# Fitting a nanobody to a strand and a helix on YcfA

This site on YcfA poses two chemical problems side by side. One is a β-strand, running from A37 to P42, whose backbone offers hydrogen bonds to a partner in the right register. The other is a largely hydrophobic helix face, made of L53, Y56, F57 and V60, where shape matters. A binder has to satisfy the polar backbone while covering the greasy surface beside it.

The structures and binding effects described here all come from prediction, and none has been measured.

The YcfA target sequence: MKSISGKEFAKILEQNGWQLLRINGSHHIYGKPNNPARISVPIHGNQALKPGLLRYFLKVANLTDNDL

The starting binder, a 120-residue nanobody: QVQLQESGGGLVQPGGSLRLSCTASESIFIASEMGWYRQISGKERELVARINLKTGKTDYSDSVKGRFTITRDNTKNTVYLQMNSLKRGDTAVYYCNARYEFQGFFLEIWGQGTQVTVSS

The predicted pose of the binder on its target:
Amino acid sequence: MKSISGKEFAKILEQNGWQLLRINGSHHIYGKPNNPARISVPIHGNQALKPGLLRYFLKVANLTDNDL
Amino acid sequence: QVQLQESGGGLVQPGGSLRLSCTASESIFIASEMGWYRQISGKERELVARINLKTGKTDYSDSVKGRFTITRDNTKNTVYLQMNSLKRGDTAVYYCNARYEFQGFFLEIWGQGTQVTVSS
């Protein structure tokens, strides 16, 4: 599984129909129609998501490894 | 898909009581906080009550203090909102919310909402 940061994950969300709903400080909050989740992404910093967490966020966003 | 299951809304007279419940149906991770928000028609969604699931600390909006009580059942991944002494101004759609915190990320899940109507 590819190692990606919060900033990179935010770009993937945008490419897959997730919309930036608001900005709270260093966090960008994303949502998508018909998905009950809101994902607050820290866009400053280079820390990669742990693989298990990345897998979980992909599931929440209805995405797969193919979308990375 | 991660979901919150809400129940307990309905129609009640002023001075009456209702109990809302909210269960997180997929709990690979334990939420750090759960709570209730409401949307009064024509207004923005506002906090009603929330509880930190790790510490048990609660937070209430001033408009419901002393009348509403949030509690938790960690064995069922469920929170309850006991609403007493209901007023017409409490009429709203009530939404359950769960927050998860991971590596500086926050995941927030919203319920679909349950209508509470207080009328004489």

Numbering runs sequentially along each chain, with no antibody scheme. At the start, nanobody residues F106, E108 and W110 pair with the backbone of target S40, R38 and P36, laying CDR3 along the strand. Every mutation is in the nanobody, and each mutant is made from and compared with the baseline, the best design up to that point.

## 1. I28Y and Q103L

I28, in CDR1, only grazes target Y56. Q103, in CDR3, hydrogen-bonds to the backbone of target A48 and K50 and rests on L49 and L53. The double mutant is less likely to bind, by the model, and is dropped. It has no reliable pose. Leucine cannot make glutamine's side-chain hydrogen bonds, but either mutation could be responsible.

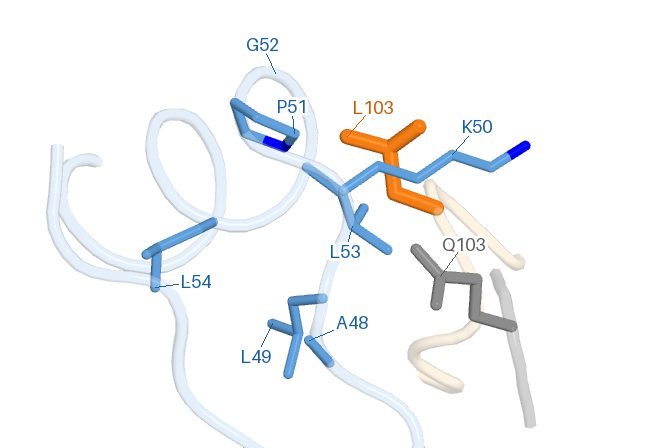
Q103L overlaid on the baseline pose near target A48, L49, K50 and L53, with the old side chain gray, the new one orange and target residues blue. Here and below, any dashes link polar atoms that lie close in one sampled model; only those that persist from model to model count as bonds in the text.

## 2. F106T

F106, in CDR3, lays its ring against target H27 and S40 while its backbone pairs with S40. Threonine here is favored by the calculation and enters the baseline. The ring's contacts disappear, but the backbone hydrogen bond survives. Threonine is β-branched and readily adopts a strand conformation, so it may support the pairing better than an aromatic residue does.

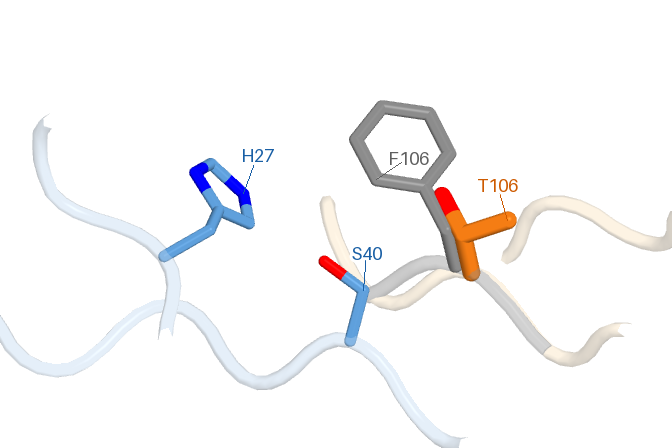
F106T beside target H27 and S40.

## 3. L107F

The next CDR3 residue, L107, nestles against Y56, F57 and V60 on the target helix. Phenylalanine brings a large predicted loss, so leucine stays. The model cannot place this mutant with confidence. Both side chains are hydrophobic, which suggests a problem of shape: a broad, rigid ring may not fit where leucine does.

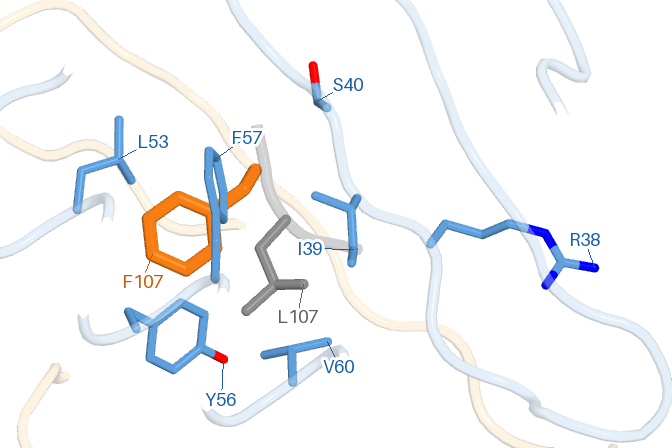
L107F with target I39, Y56, F57 and V60.

## 4. I28M and T106H

In this baseline I28 sits against target Y56, and T106 holds the backbone bond to target S40. Together the mutations are computed to be unfavorable, and neither is kept. No dependable pose emerges. Both remove a β-branched side chain, and histidine returns a ring to position 106, though their effects cannot be separated.

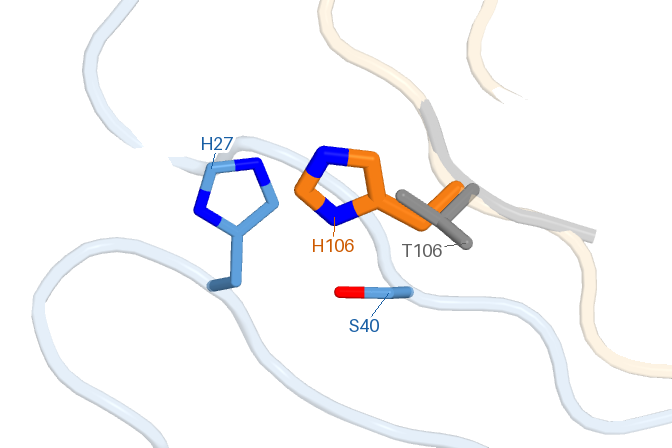
T106H next to target H27 and S40.

## 5. F105I

F105, in CDR3, reaches into a hollow lined by target G6, V41, P42, L49 and F57. With isoleucine, the nanobody is predicted to bind far more weakly, and the baseline stands. Its placement on the target becomes uncertain. Isoleucine is greasy but shorter and branched near the backbone, so it probably cannot fill the space as the flat ring does.

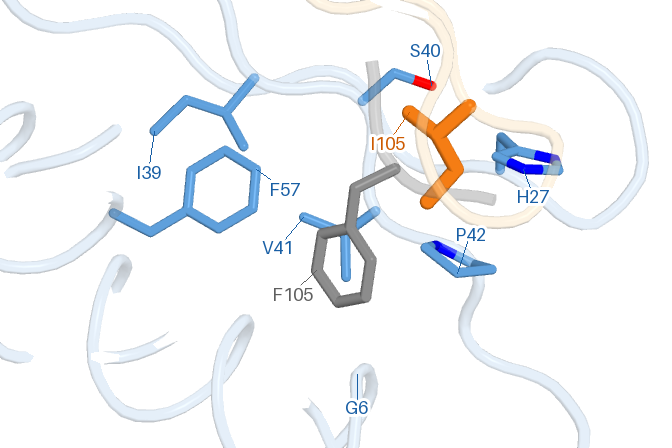
F105I overlaid on the baseline pose among target G6, V41, P42 and F57.

## 6. F105W and E108I

Tryptophan enlarges the ring that touches target V41, P42 and F57, while isoleucine replaces E108, the CDR3 residue paired with the backbone of target R38. The calculation strongly disfavors this mutant, which is set aside. There is no trustworthy pose to inspect. The indole may be too big for the hollow, although E108I could also contribute.

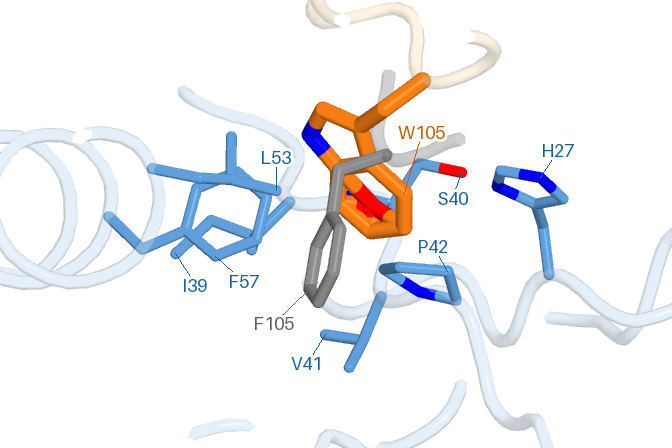
F105W with target V41, P42, L53 and F57.

## 7. F105Y

This mutation adds just a hydroxyl to the ring lodged between target G6, V41, P42, L49 and F57. The predicted loss is large, and phenylalanine remains. The model settles on no clear binding mode. Aromatic character is evidently not enough: the hydroxyl may crowd the hollow or be buried without a hydrogen-bond partner.

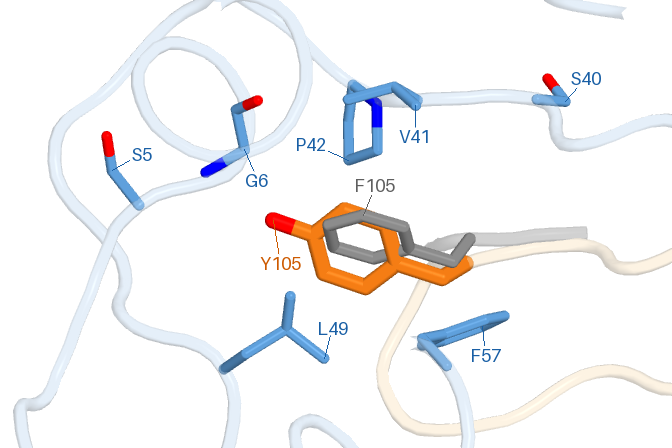
F105Y overlaid on the baseline pose near target S5, G6, V41, L49 and F57.

## 8. I28W, Q103E and F105L

I28 leans on target Y56, Q103 bonds to the backbone of target A48 and K50, and F105 occupies the hollow. The triple mutant is much less likely to bind, by the model, and is discarded. Its pose is unresolved. Glutamate lacks glutamine's hydrogen-bond donor and leucine lacks the ring, but no single mutation can be blamed from this result.

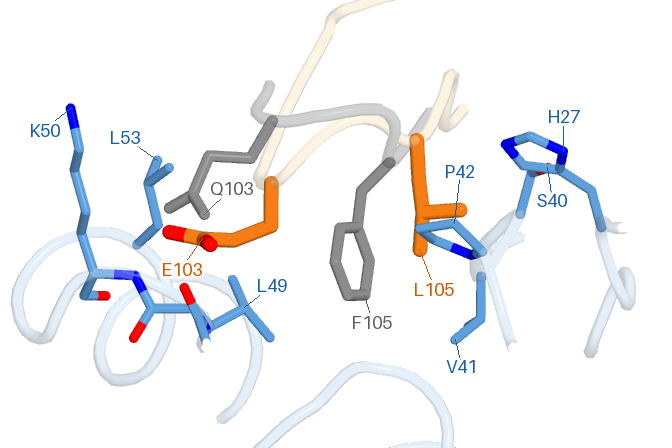
F105L and Q103E overlaid on the baseline pose near target V41, P42, A48, L49 and K50.

## 9. I28S

Here I28 changes alone, trading the side chain that touches target Y56 for a small polar one. Serine is computed to be highly unfavorable, so isoleucine is retained. The complex cannot be modelled with confidence. One lost contact hardly explains so large an effect, and I28 may also help shape CDR1.

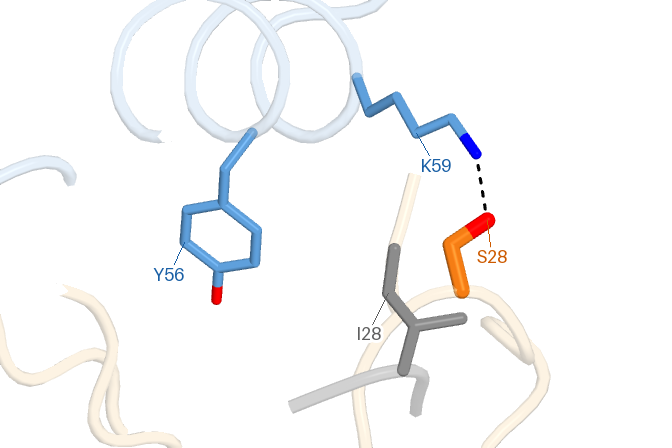
I28S near target Y56 and K59.

## 10. Q103Y, F105Y and L107D

These CDR3 mutations replace the amide bonded to target A48 and K50, the ring in the hollow, and the leucine against target Y56, F57 and V60. Predicted binding is far weaker, and the baseline is unchanged. No convincing pose is found. F105Y carries a large predicted loss by itself, and aspartate would probably add the cost of pressing a charge against a hydrophobic surface.

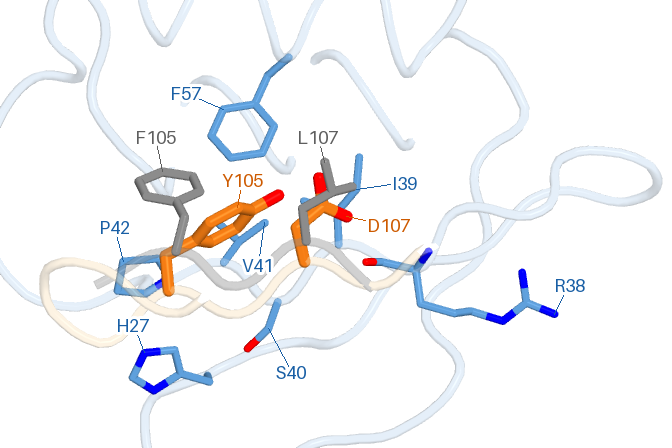
F105Y and L107D overlaid on the baseline pose with target I39, V41, P42 and F57.

## 11. L107Y

Tyrosine takes the place of the leucine touching target Y56, F57 and V60. The mutant is heavily disfavored by the calculation and goes no further. As with L107F, its position on YcfA is uncertain. The two results suggest that the space between strand and helix suits a compact aliphatic group better than a ring.

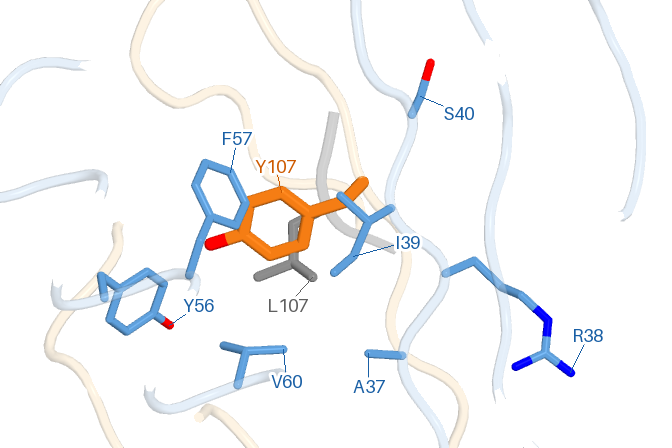
L107Y overlaid on the baseline pose beside target I39, Y56, F57 and V60.

## 12. F105L

Leucine now replaces F105 with no other change, at the spot bounded by target G6, V41, P42, L49 and F57. A large predicted loss follows, and F105 stays. The model offers no firm pose. With isoleucine, tyrosine and leucine each strongly disfavored alone, the hollow appears to need phenylalanine's particular size, flatness and lack of polarity.

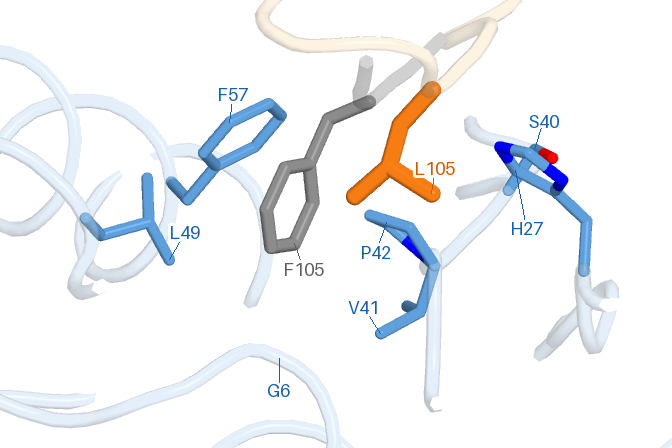
F105L overlaid on the baseline pose among target G6, V41, P42, L49 and F57.

## 13. Y100L

Y100, in CDR3, makes no consistent contact with the target. The leucine mutant is predicted to bind more tightly and becomes the baseline. L100 now meets target Y56, and L107 picks up target I39. Meanwhile, nanobody V2 loses Y56, and F102 loses both Y56 and F57. The smaller side chain seems to let the hydrophobic residues resettle against the helix.

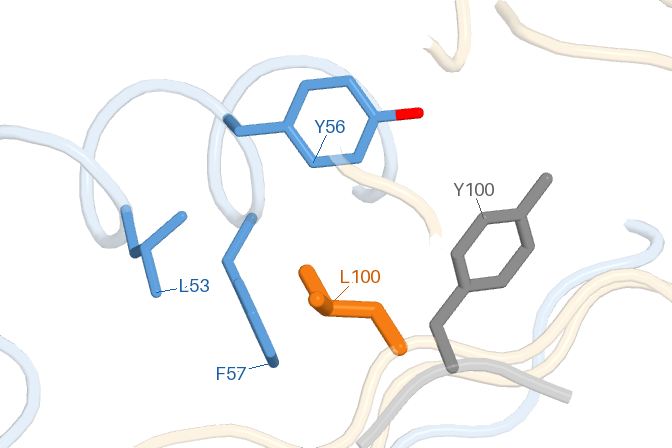
Y100L facing target L53, Y56 and F57.

## 14. I28F, G104R and F105E

I28 now only brushes target Y56. G104, in CDR3, makes a backbone hydrogen bond to target H27, and F105 fills the hollow, now touching target A48 too. By the model, this combination is far less likely to bind, so it is left behind. It yields no credible pose. Burying glutamate in the hollow is a plausible cause, though the other mutations may share the cost.

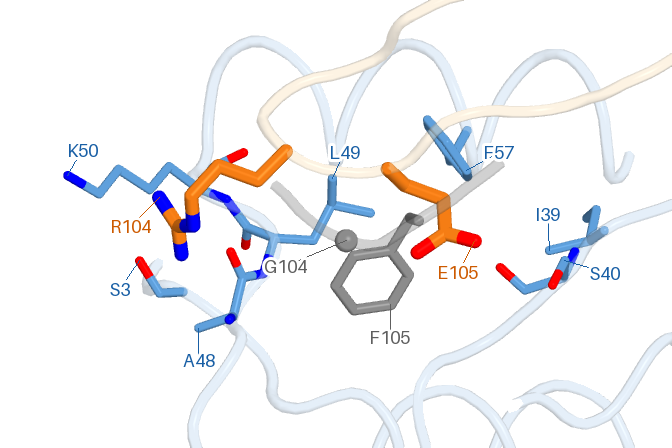
F105E and G104R overlaid on the baseline pose near target S40, A48, L49, K50 and F57.

## 15. E33S and Q103N

E33, in CDR1, has no lasting target contact, and Q103 in this baseline only rests against target K50. The pair gives a predicted gain, and both mutations are carried forward. S33 also makes no regular contact, while N103 touches target Q47 and hydrogen-bonds to the A48 backbone. Nanobody F102 gains target K50, and F105 gains target S5. The shorter amide may suit this loop better, but E33S could contribute indirectly.

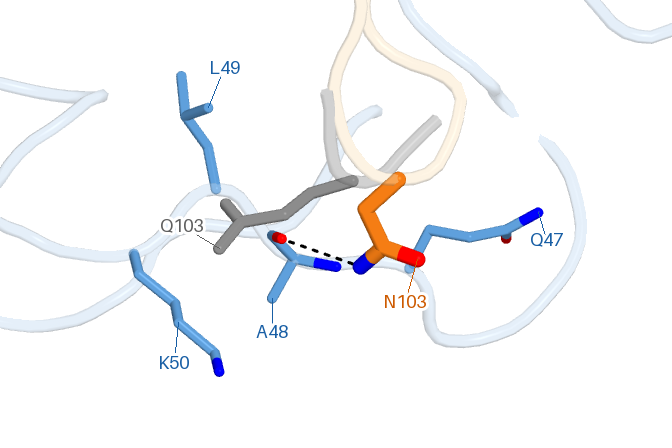
Q103N along target Q47, A48, L49 and K50.

## 16. G104Q and L107F

G104 bonds through its backbone to target H27, and L107 contacts target I39, Y56, F57 and V60. Changing both is computed to be strongly unfavorable, and the baseline holds. Q104 keeps the hydrogen bond and adds packing against target H27, P42 and Q47. F107 reaches target F9 but leaves Y56, and F105 loses target S5. New contacts need not mean a better fit: the extra bulk may displace the loop, consistent with the result for L107F alone.

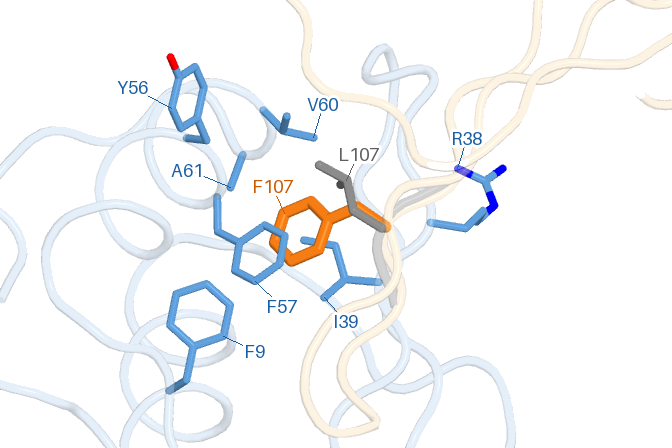
L107F among target F9, I39, Y56, F57 and V60.

## 17. A31I

A31 is a small CDR1 residue with no persistent target contact. Isoleucine here is predicted to weaken binding greatly and is not adopted. The mutant has no well-defined pose, and the contacts do not explain why. Branching close to the backbone might disturb the conformation of CDR1.

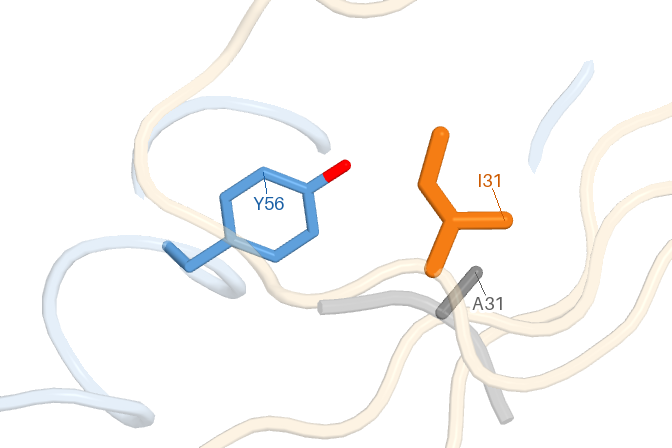
A31I overlaid on the baseline pose near target Y56.

## 18. A31Y, K57S and F102A

Neither A31 nor the nanobody's K57, in CDR2, regularly touches the target, while F102 in CDR3 lies against target K50 and L53. The calculation favors this triple mutant, making it the baseline. Y31 both hydrogen-bonds to target Y56 and packs against it. S57 has no stable contact, and A102 only skims target L49 and L53. Tyrosine's ring and hydroxyl offer an appealing explanation, but the gain belongs to the three mutations together.

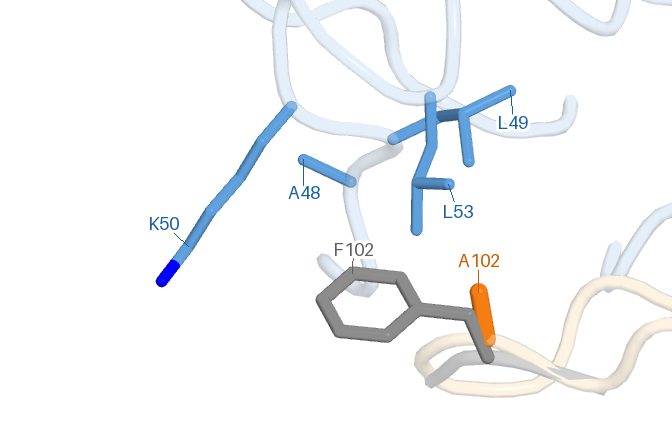
F102A near target A48, L49, K50 and L53.

## 19. I109V

I109, at the end of CDR3, spans target P36 and V60. Valine, one carbon smaller, is predicted to bind more weakly, so isoleucine is kept. V109 touches target P36 and A37 but no longer V60, and Y31 loses its packing against target Y56. The extra carbon probably lets this position reach the helix.

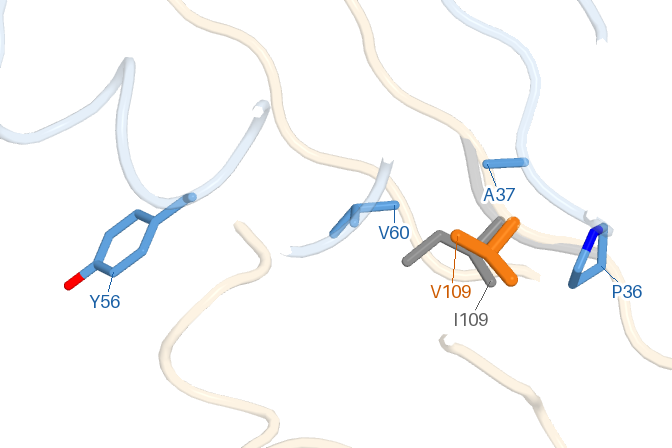
I109V with target P36, A37, Y56 and V60.

## The resulting design

Mutant 18 is the best overall, carrying A31Y, E33S, K57S, Y100L, F102A, Q103N and F106T. It is predicted to bind far more tightly than the starting nanobody, and its interface is modelled with confidence.

Its sequence: QVQLQESGGGLVQPGGSLRLSCTASESIFIYSSMGWYRQISGKERELVARINLKTGSTDYSDSVKGRFTITRDNTKNTVYLQMNSLKRGDTAVYYCNARLEANGFTLEIWGQGTQVTVSS

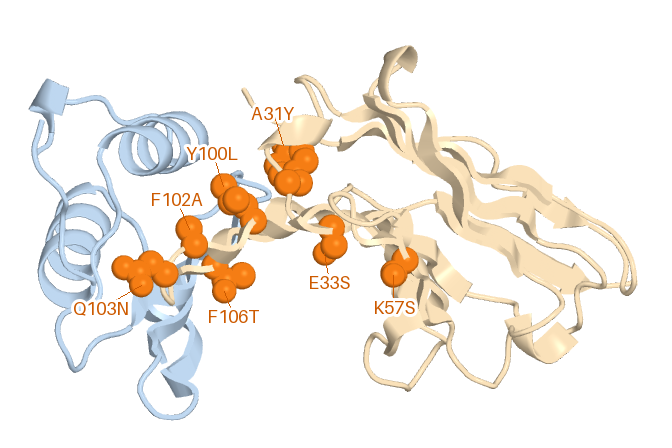
The whole final complex, with YcfA pale blue, the nanobody pale orange and the side chains that differ from the start as orange spheres.

## What YcfA wants from a binder

The predictions favor a CDR3 that runs along the target strand, with nanobody T106, E108 and W110 pairing through their backbones with target S40, R38 and P36. At position 106, β-branched threonine is preferred to phenylalanine.

Closely fitted hydrophobic side chains anchor that strand. The calculation favors phenylalanine at 105, in the hollow around target G6, F9, V41, P42, L49 and F57. It favors leucine at 107 against target I39, Y56, F57 and V60, leucine at 100 against Y56 and F57, and isoleucine at 109 to bridge P36 and V60.

Polar contacts border this core. Nanobody N103 bonds to the backbone of target A48, the G104 backbone to target H27, and Y31 to target Y56, while E26 forms a salt bridge with target K59. These belong to the favored design, though none is tested in isolation.

The predictions argue against replacing F105, even with close relatives, and against rings at 107, a shorter side chain at 109, serine at 28 or isoleucine at 31. At this site, they favor an exact fit over added bulk.